The target is a serine endoprotease from Enterobacteriaceae, possibly a single domain of it: MNLELQQSSQSQVDSSTIFSGIEGAEMSNKGQDKGVVVSSVKANSPAAQIGLKKGDVIIGANQQPVKNIAELRKILDSKPSVLALNIQRGDSSIYLLMQ

The starting minibinder, our first parent sequence, is: NLKLNPEVEEFVKIAKKVKKMSEADAIKFIEKNFKRVKKAFKDFMKFIAGNRVELDAKDEDAHTLLFRANFTDKRLKELEKKSQ

Backbone model:
Amino acid sequence: MNLELQQSSQSQVDSSTIFSGIEGAEMSNKGQDKGVVVSSVKANSPAAQIGLKKGDVIIGANQQPVKNIAELRKILDSKPSVLALNIQRGDSSIYLLMQ
Amino acid sequence: NLKLNPEVEEFVKIAKKVKKMSEADAIKFIEKNFKRVKKAFKDFMKFIAGNRVELDAKDEDAHTLLFRANFTDKRLKELEKKSQ
């Protein structure tokens, strides 16, 4: 039981463990390789300052598809000089740019 | 809207020009125009560090800019190492 609970608790990740520039966003896998959902954004956080909002779905980063948090982490771990998150927001797809 | 940001206009101009080139020609252009390209990229980076920048992902110019930003950064860094 405890092992299963520990494994499932990793499905929602604080963004600060991924990239400090998006600190303040809570994220989880949407499932079925459909991206990463932003479940909450703390007011006045780095994530809020760049324009992330609750309900955003991260579907790409730097022109690479993002199917889940592990893929997002790999892209961010390469420490690109410019990060462009591809966000599905309602009917719109946007890029949020950050350094 | 990126087209309305005069602070990054030079980098946008470069990115659009480089888009029309082969990879080999783009590398030569950046090398030949090193100081111009470095300044334009530095100004672009400074702008995105100080501003919320949202682009329509369906805008082909936005797509071009993002691809060329990381390409340009890589080539500038390589040229700086070469000059040492």

None of these binders has been made or tested, so every structure and binding effect is a prediction.

Q: Does the design with M45→F, D56→H and F67→Y bind the target more tightly than the parent sequence?

A: No; predicted binding is far weaker. In the parent, M45 in helix 2 rests against target S81, V82 and Q99, D56 grazes target S93, and F67 in helix 3 meets target Q63. The design has no reliable pose, and we cannot blame any one mutation. We keep the parent sequence until a design improves on it.

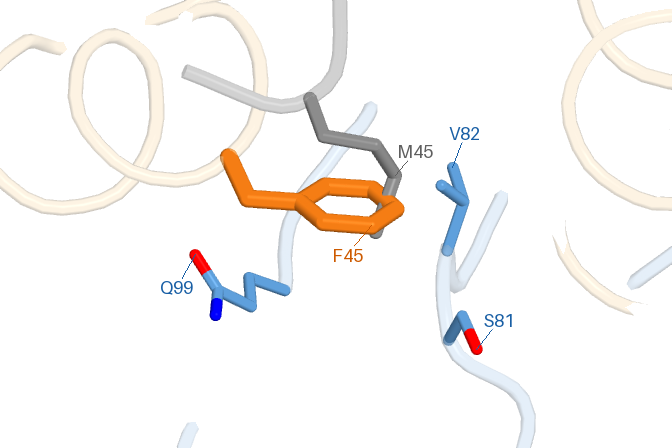
M45→F beside target S81, V82 and Q99, with the old side chain gray, the new one orange and target residues blue. Only one of the repeated predictions is pictured each time, with dashes for its possible hydrogen bonds; the text follows the consensus of the predictions, so the two can differ.

Q: Do F41→M, R52→S and E54→M together weaken or strengthen the association?

A: Neither, by prediction. Binder position 41 goes from marginal contact to nothing steady. In the loop, S52 hydrogen-bonds to the backbone of target I50, where R52 reached that of target A48. On the binder's strand, M54 gives up the salt bridge to target R89 but still covers target I94 and L96, suggesting that the charge is dispensable. The parent stays.

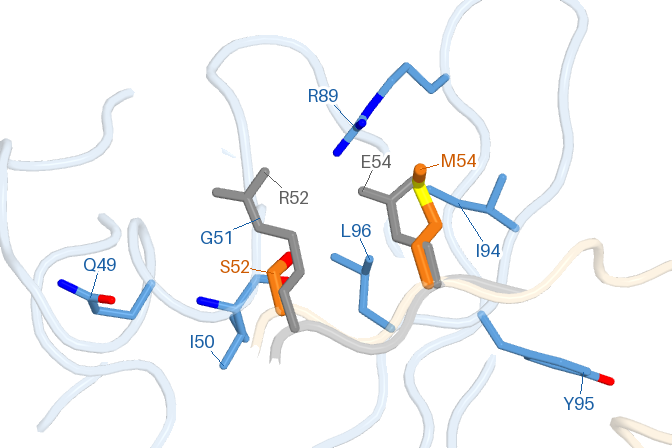
E54→M and R52→S near target I50, R89, I94 and L96.

Q: Does V53→A affect how the binder binds?

A: It seems to: modelled binding weakens greatly. Binder V53 pairs backbone to backbone with target L97 and lies against its side chain. Alanine could make the same backbone bond, yet no convincing pose emerges, so valine's hydrophobic bulk and preference for strands probably matter.

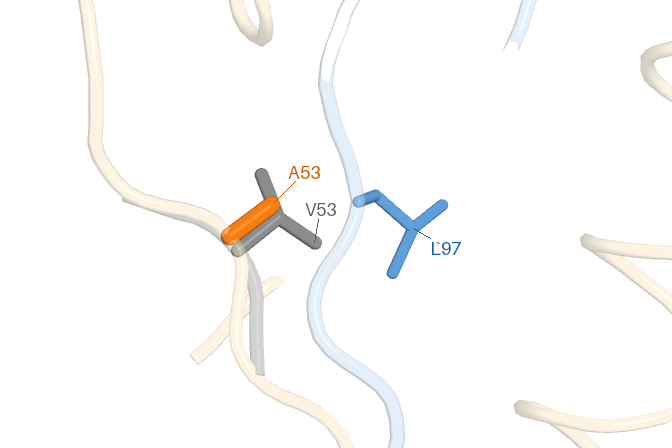
V53→A next to target L97.

Q: Is the combination of F44→H, A62→V and F67→L deleterious to binding?

A: Yes, severely so in the prediction. Binder F44 only brushes target V82 and L97, binder A62 brushes target Y95, and F67 meets target Q63. These modest contacts do not explain why the pose becomes uncertain; the binder's own packing may suffer.

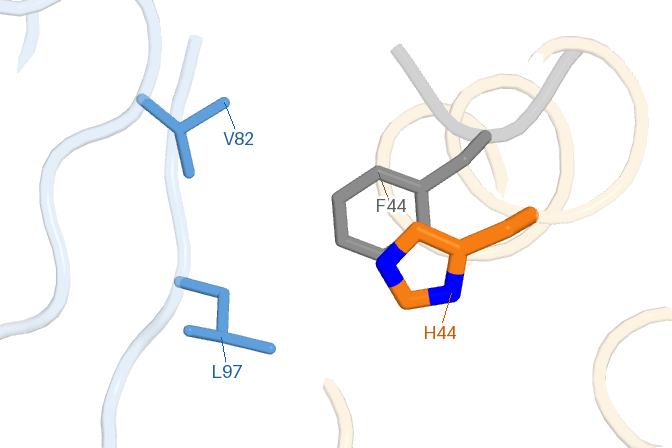
F44→H near target V82 and L97.

Q: Does the R52→T design bind more tightly than the parent sequence?

A: No; computed binding is weaker, with no dependable pose. Besides its hydrogen bond, binder R52 lies along target I50 and G51. Shortness alone is an unlikely cause, since serine is tolerated in the earlier combination. Perhaps threonine's branch near the backbone suits this loop poorly.

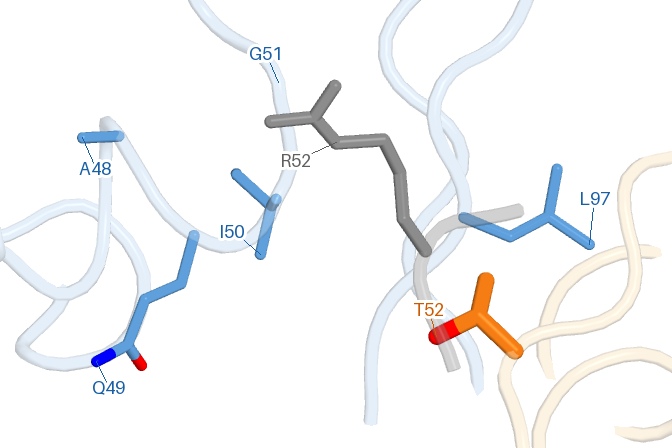
R52→T, overlaid on the parent's pose, near target A48, I50 and G51.

Q: Does R52→M weaken or strengthen the association?

A: It is predicted to do neither. Binder M52 loses the hydrogen bond to target A48 but keeps the contact with target I50 and G51. A flexible, uncharged chain apparently serves about as well as arginine, and the parent stands.

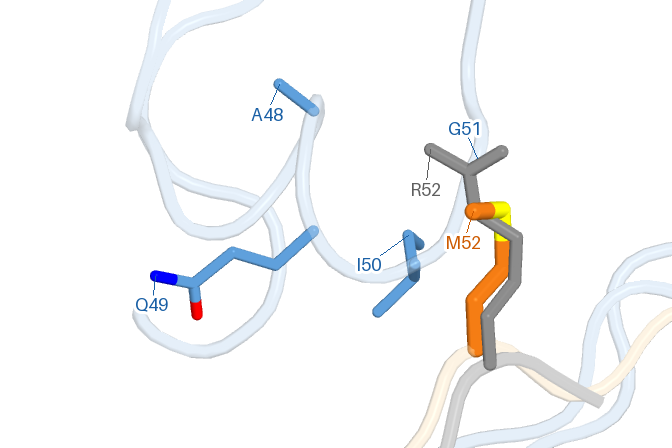
R52→M beside target A48, I50 and G51.

Q: Does E54→D affect binding?

A: It seems to: predicted binding drops sharply, and the pose is unresolved. Aspartate keeps the charge of binder E54, but it is shorter and less suited to strands. Recalling methionine here, we can infer that reaching across target I94 and L96 matters more than matching the charge of target R89.

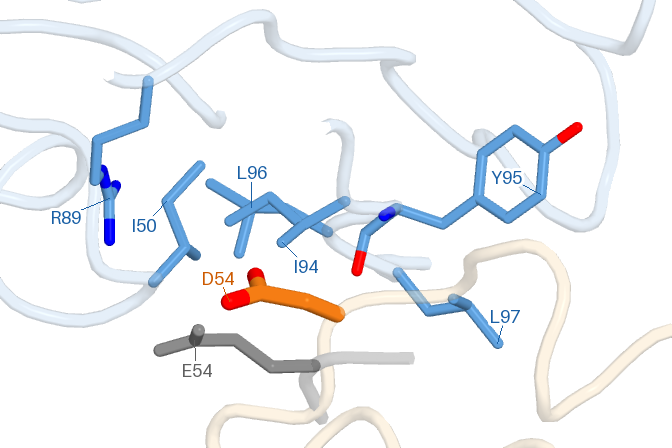
E54→D, overlaid on the parent's pose, near target R89, I94 and L96.

Q: Is E54→P deleterious to binding?

A: Yes, it is expected to be, and no trustworthy pose is found. Binder position 54 lies between V53 and L55, which pair with the backbone of target L97 and Y95. Proline probably distorts that strand, while also removing the long chain over target I94 and L96.

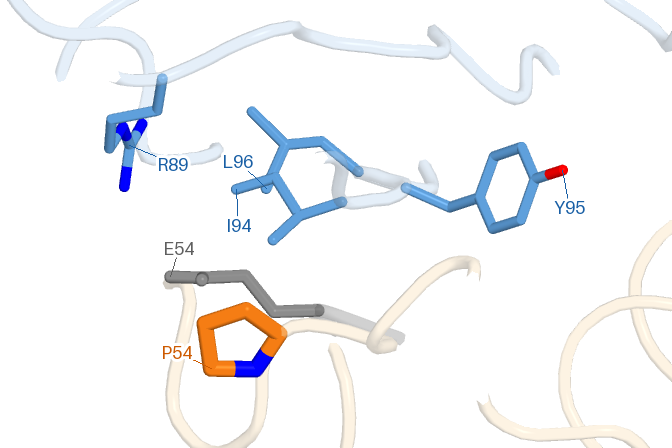
E54→P near target R89, I94 and L96.

Q: Does the design with F41→M, M45→H and H63→P bind more tightly than the parent sequence?

A: No; modelled binding is much weaker, with no settled pose. Binder F41 hardly reaches the target, but M45 covers target V82, and binder H63 hydrogen-bonds to target Y95 and rests against it. Proline could disrupt helix 3, and histidine may be too polar beside the target's valine; we cannot separate these effects.

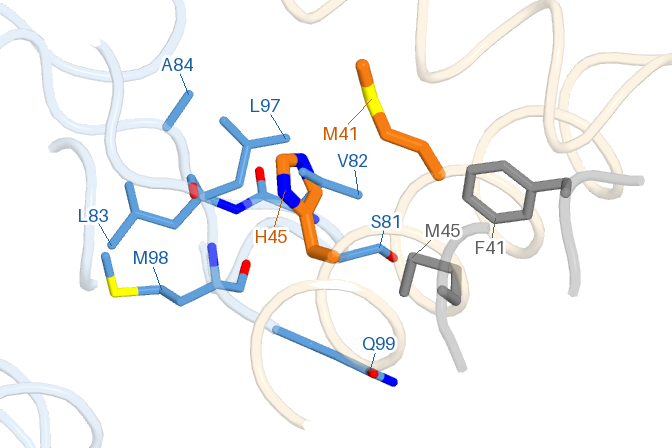
M45→H and F41→M, overlaid on the parent's pose, near target S81, V82 and Q99.

Q: Do R52→Q, A57→E and L66→K weaken or strengthen the association?

A: They weaken it greatly, by prediction, and leave the pose in doubt. Binder A57 bonds to the backbone of target S93 and nestles against target I94 and Y95, while binder L66 covers target A84, Y95 and L97. Putting charges into these largely nonpolar contacts is plausibly costly, though the loss of binder R52 may contribute.

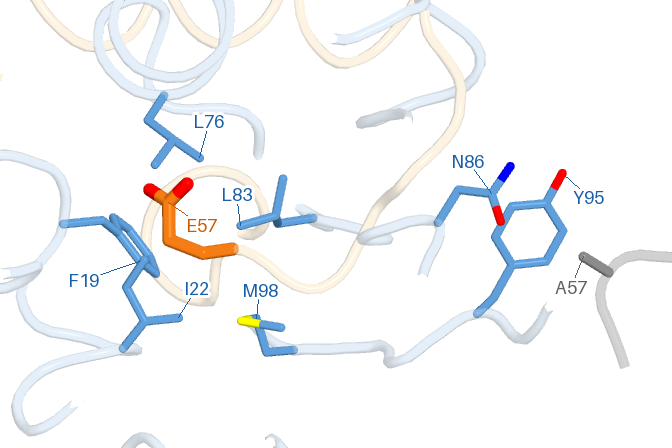
A57→E, overlaid on the parent's pose, with target residues including L83, N86, Y95 and M98.

Q: Does N70→A affect binding?

A: It seems to: computed binding weakens, and the binder has no secure placement. Its N70 hydrogen-bonds to the backbone of target V82. Alanine's methyl group cannot, so helix 3 probably loses a polar anchor.

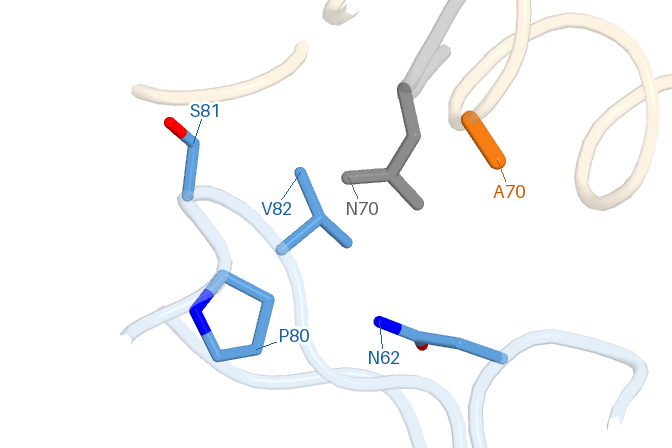
N70→A near target N62, S81 and V82.

Q: Is the combination of F44→M, A57→G and L66→F deleterious?

A: Yes, strongly, as modelled, and no clear pose results. Glycine removes binder A57's methyl group from beside target Y95, phenylalanine may crowd the patch that L66 covers, and methionine replaces the peripheral F44 ring. Any of these could be responsible.

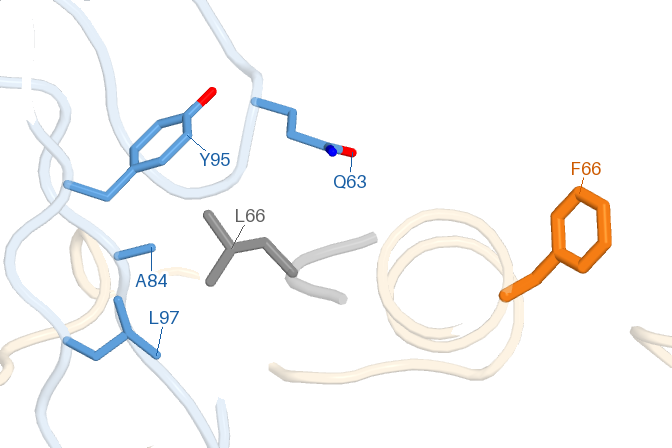
L66→F, overlaid on the parent's pose, near target Q63, A84, Y95 and L97.

Q: Does the R52→E design bind more tightly than the parent sequence?

A: No; predicted binding is far weaker, without a credible pose. Arginine can donate a hydrogen bond to the backbone oxygen of target A48, whereas glutamate would face it with negative charge. Since methionine manages without that bond, the added charge is the likelier problem.

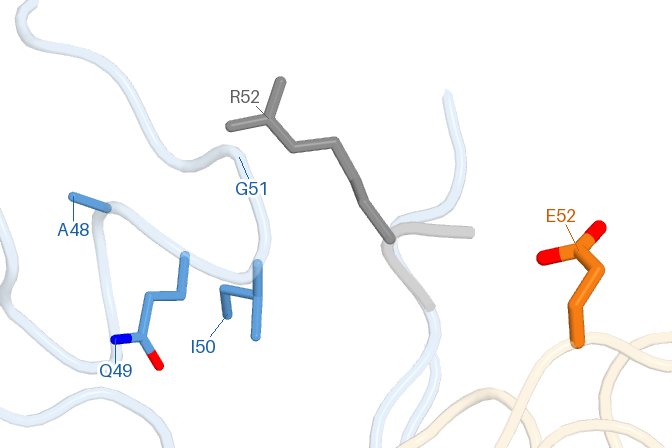
R52→E, overlaid on the parent's pose, near target A48, Q49, I50 and G51.

Q: Does M45→V weaken or strengthen the association?

A: It is predicted to strengthen it greatly. Binder V45 keeps target V82 and Q99 but releases target S81, which binder F41 now meets. Binder I48 gains contact with target M98, and binder A49 with target Q99. The compact side chain may let helix 2 settle closer. This design becomes the parent sequence.

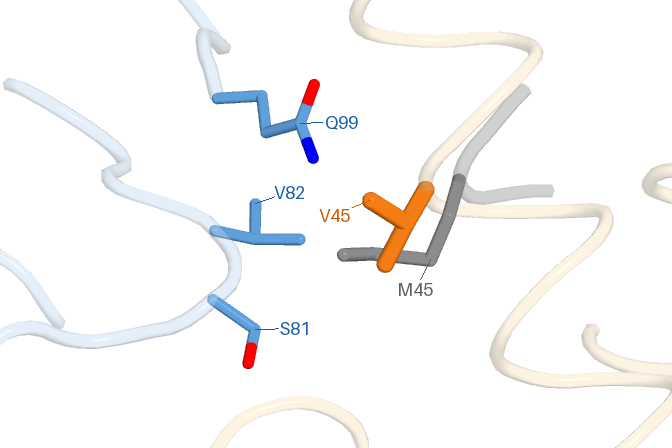
M45→V beside target S81, V82 and Q99.

Q: Does F67→D affect binding?

A: It seems to: modelled binding improves. In this parent, binder F67 only skims target Q63, as does D67. The gains lie nearby: binder L66 now meets target Q63, and N70 rests on target N62 and hydrogen-bonds to its backbone. Removing the ring may let helix 3 approach this polar loop. We carry D67 forward with V45.

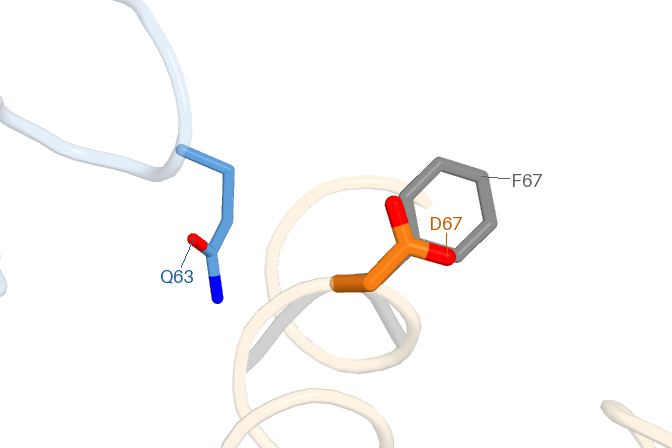
F67→D next to target Q63.

Q: Is V53→Y deleterious to binding?

A: Yes, the predicted loss is large. Binder Y53 keeps both the backbone bond and the side-chain contact with target L97, so the contacts do not explain it. With alanine also faring badly, the position seems to need something of valine's size and shape.

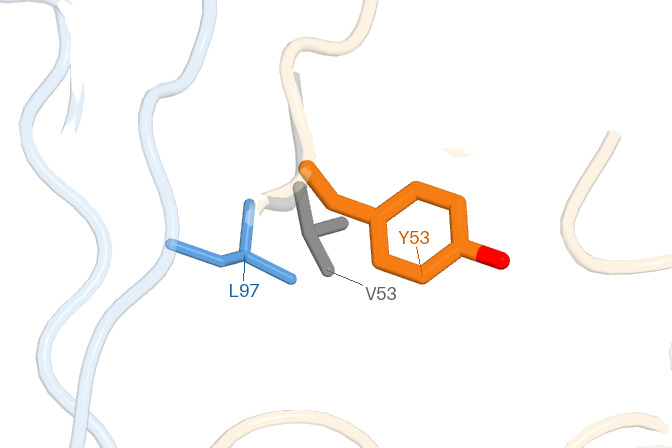
V53→Y next to target L97.

Q: Does the D56→E design bind more tightly than the parent sequence?

A: No; computed binding is weaker. Either acid at this position on the binder's strand only grazes target S93 and Y95, so the contacts offer no reason. We retain D56.

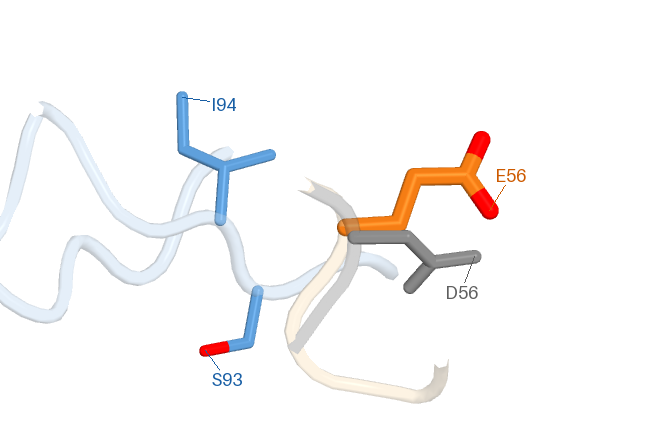
D56→E near target S93 and I94.

Q: Do I48→V, A49→G and H63→N weaken or strengthen the association?

A: They strengthen it, by prediction. Binder V48 keeps target L97 and M98 but leaves target V82, which binder F44 now meets, and G49 largely withdraws from target Q99. Binder H63 has only faint contacts in this parent, whereas N63 hydrogen-bonds to target Y95 and lies against it, although binder A62 loses that ring. Smaller side chains may fit better, but no single mutation can take the credit. All three are kept.

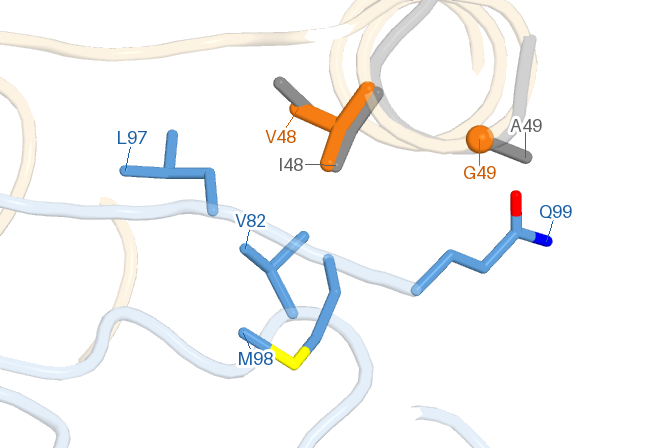
I48→V and A49→G near target V82, L97, M98 and Q99.

The best design carries M45→V, I48→V, A49→G, H63→N and F67→D. It has a confidently modelled interface and is predicted to bind far better than the starting sequence: NLKLNPEVEEFVKIAKKVKKMSEADAIKFIEKNFKRVKKAFKDFVKFVGGNRVELDAKDEDANTLLDRANFTDKRLKELEKKSQ

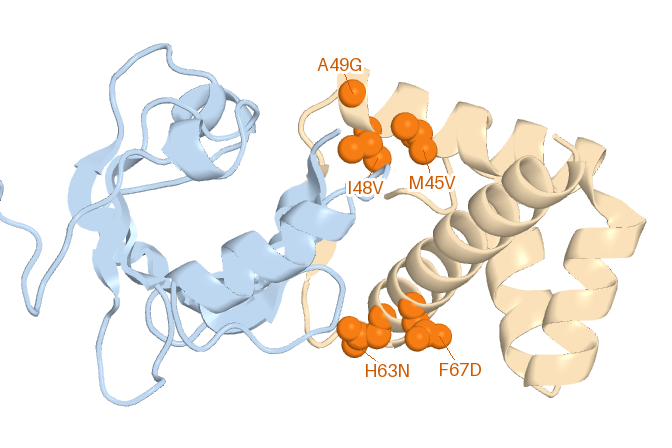
The final complex, with the target pale blue, the binder pale orange and the mutated side chains as orange spheres.

What does this target want? The predictions favor a binder whose V53, L55 and A57 pair with the backbone of target L97, Y95 and S93. They favor valine over alanine or tyrosine at binder position 53, and a long side chain at 54, charged or not, over target I94 and L96. Aspartate and proline are best avoided there. Binder position 52 accepts arginine, methionine and, in combination, serine, but disfavors threonine and especially glutamate. At binder position 56, aspartate is preferred to glutamate.

Around that strand, the predictions favor compact hydrophobic residues against target V82, L97 and M98, most clearly binder V45, with V48 supported only in combination. Binder L66 covers target A84, Y95 and L97; charge or an aromatic ring there is suspect, though neither is tried alone. Along the rest of helix 3, the predictions favor polar side chains: binder N63 for target Y95, aspartate in place of phenylalanine at 67, N70 for the backbone of target N62, and D73 and K77, never varied here, for target S81 and the backbone of target K79.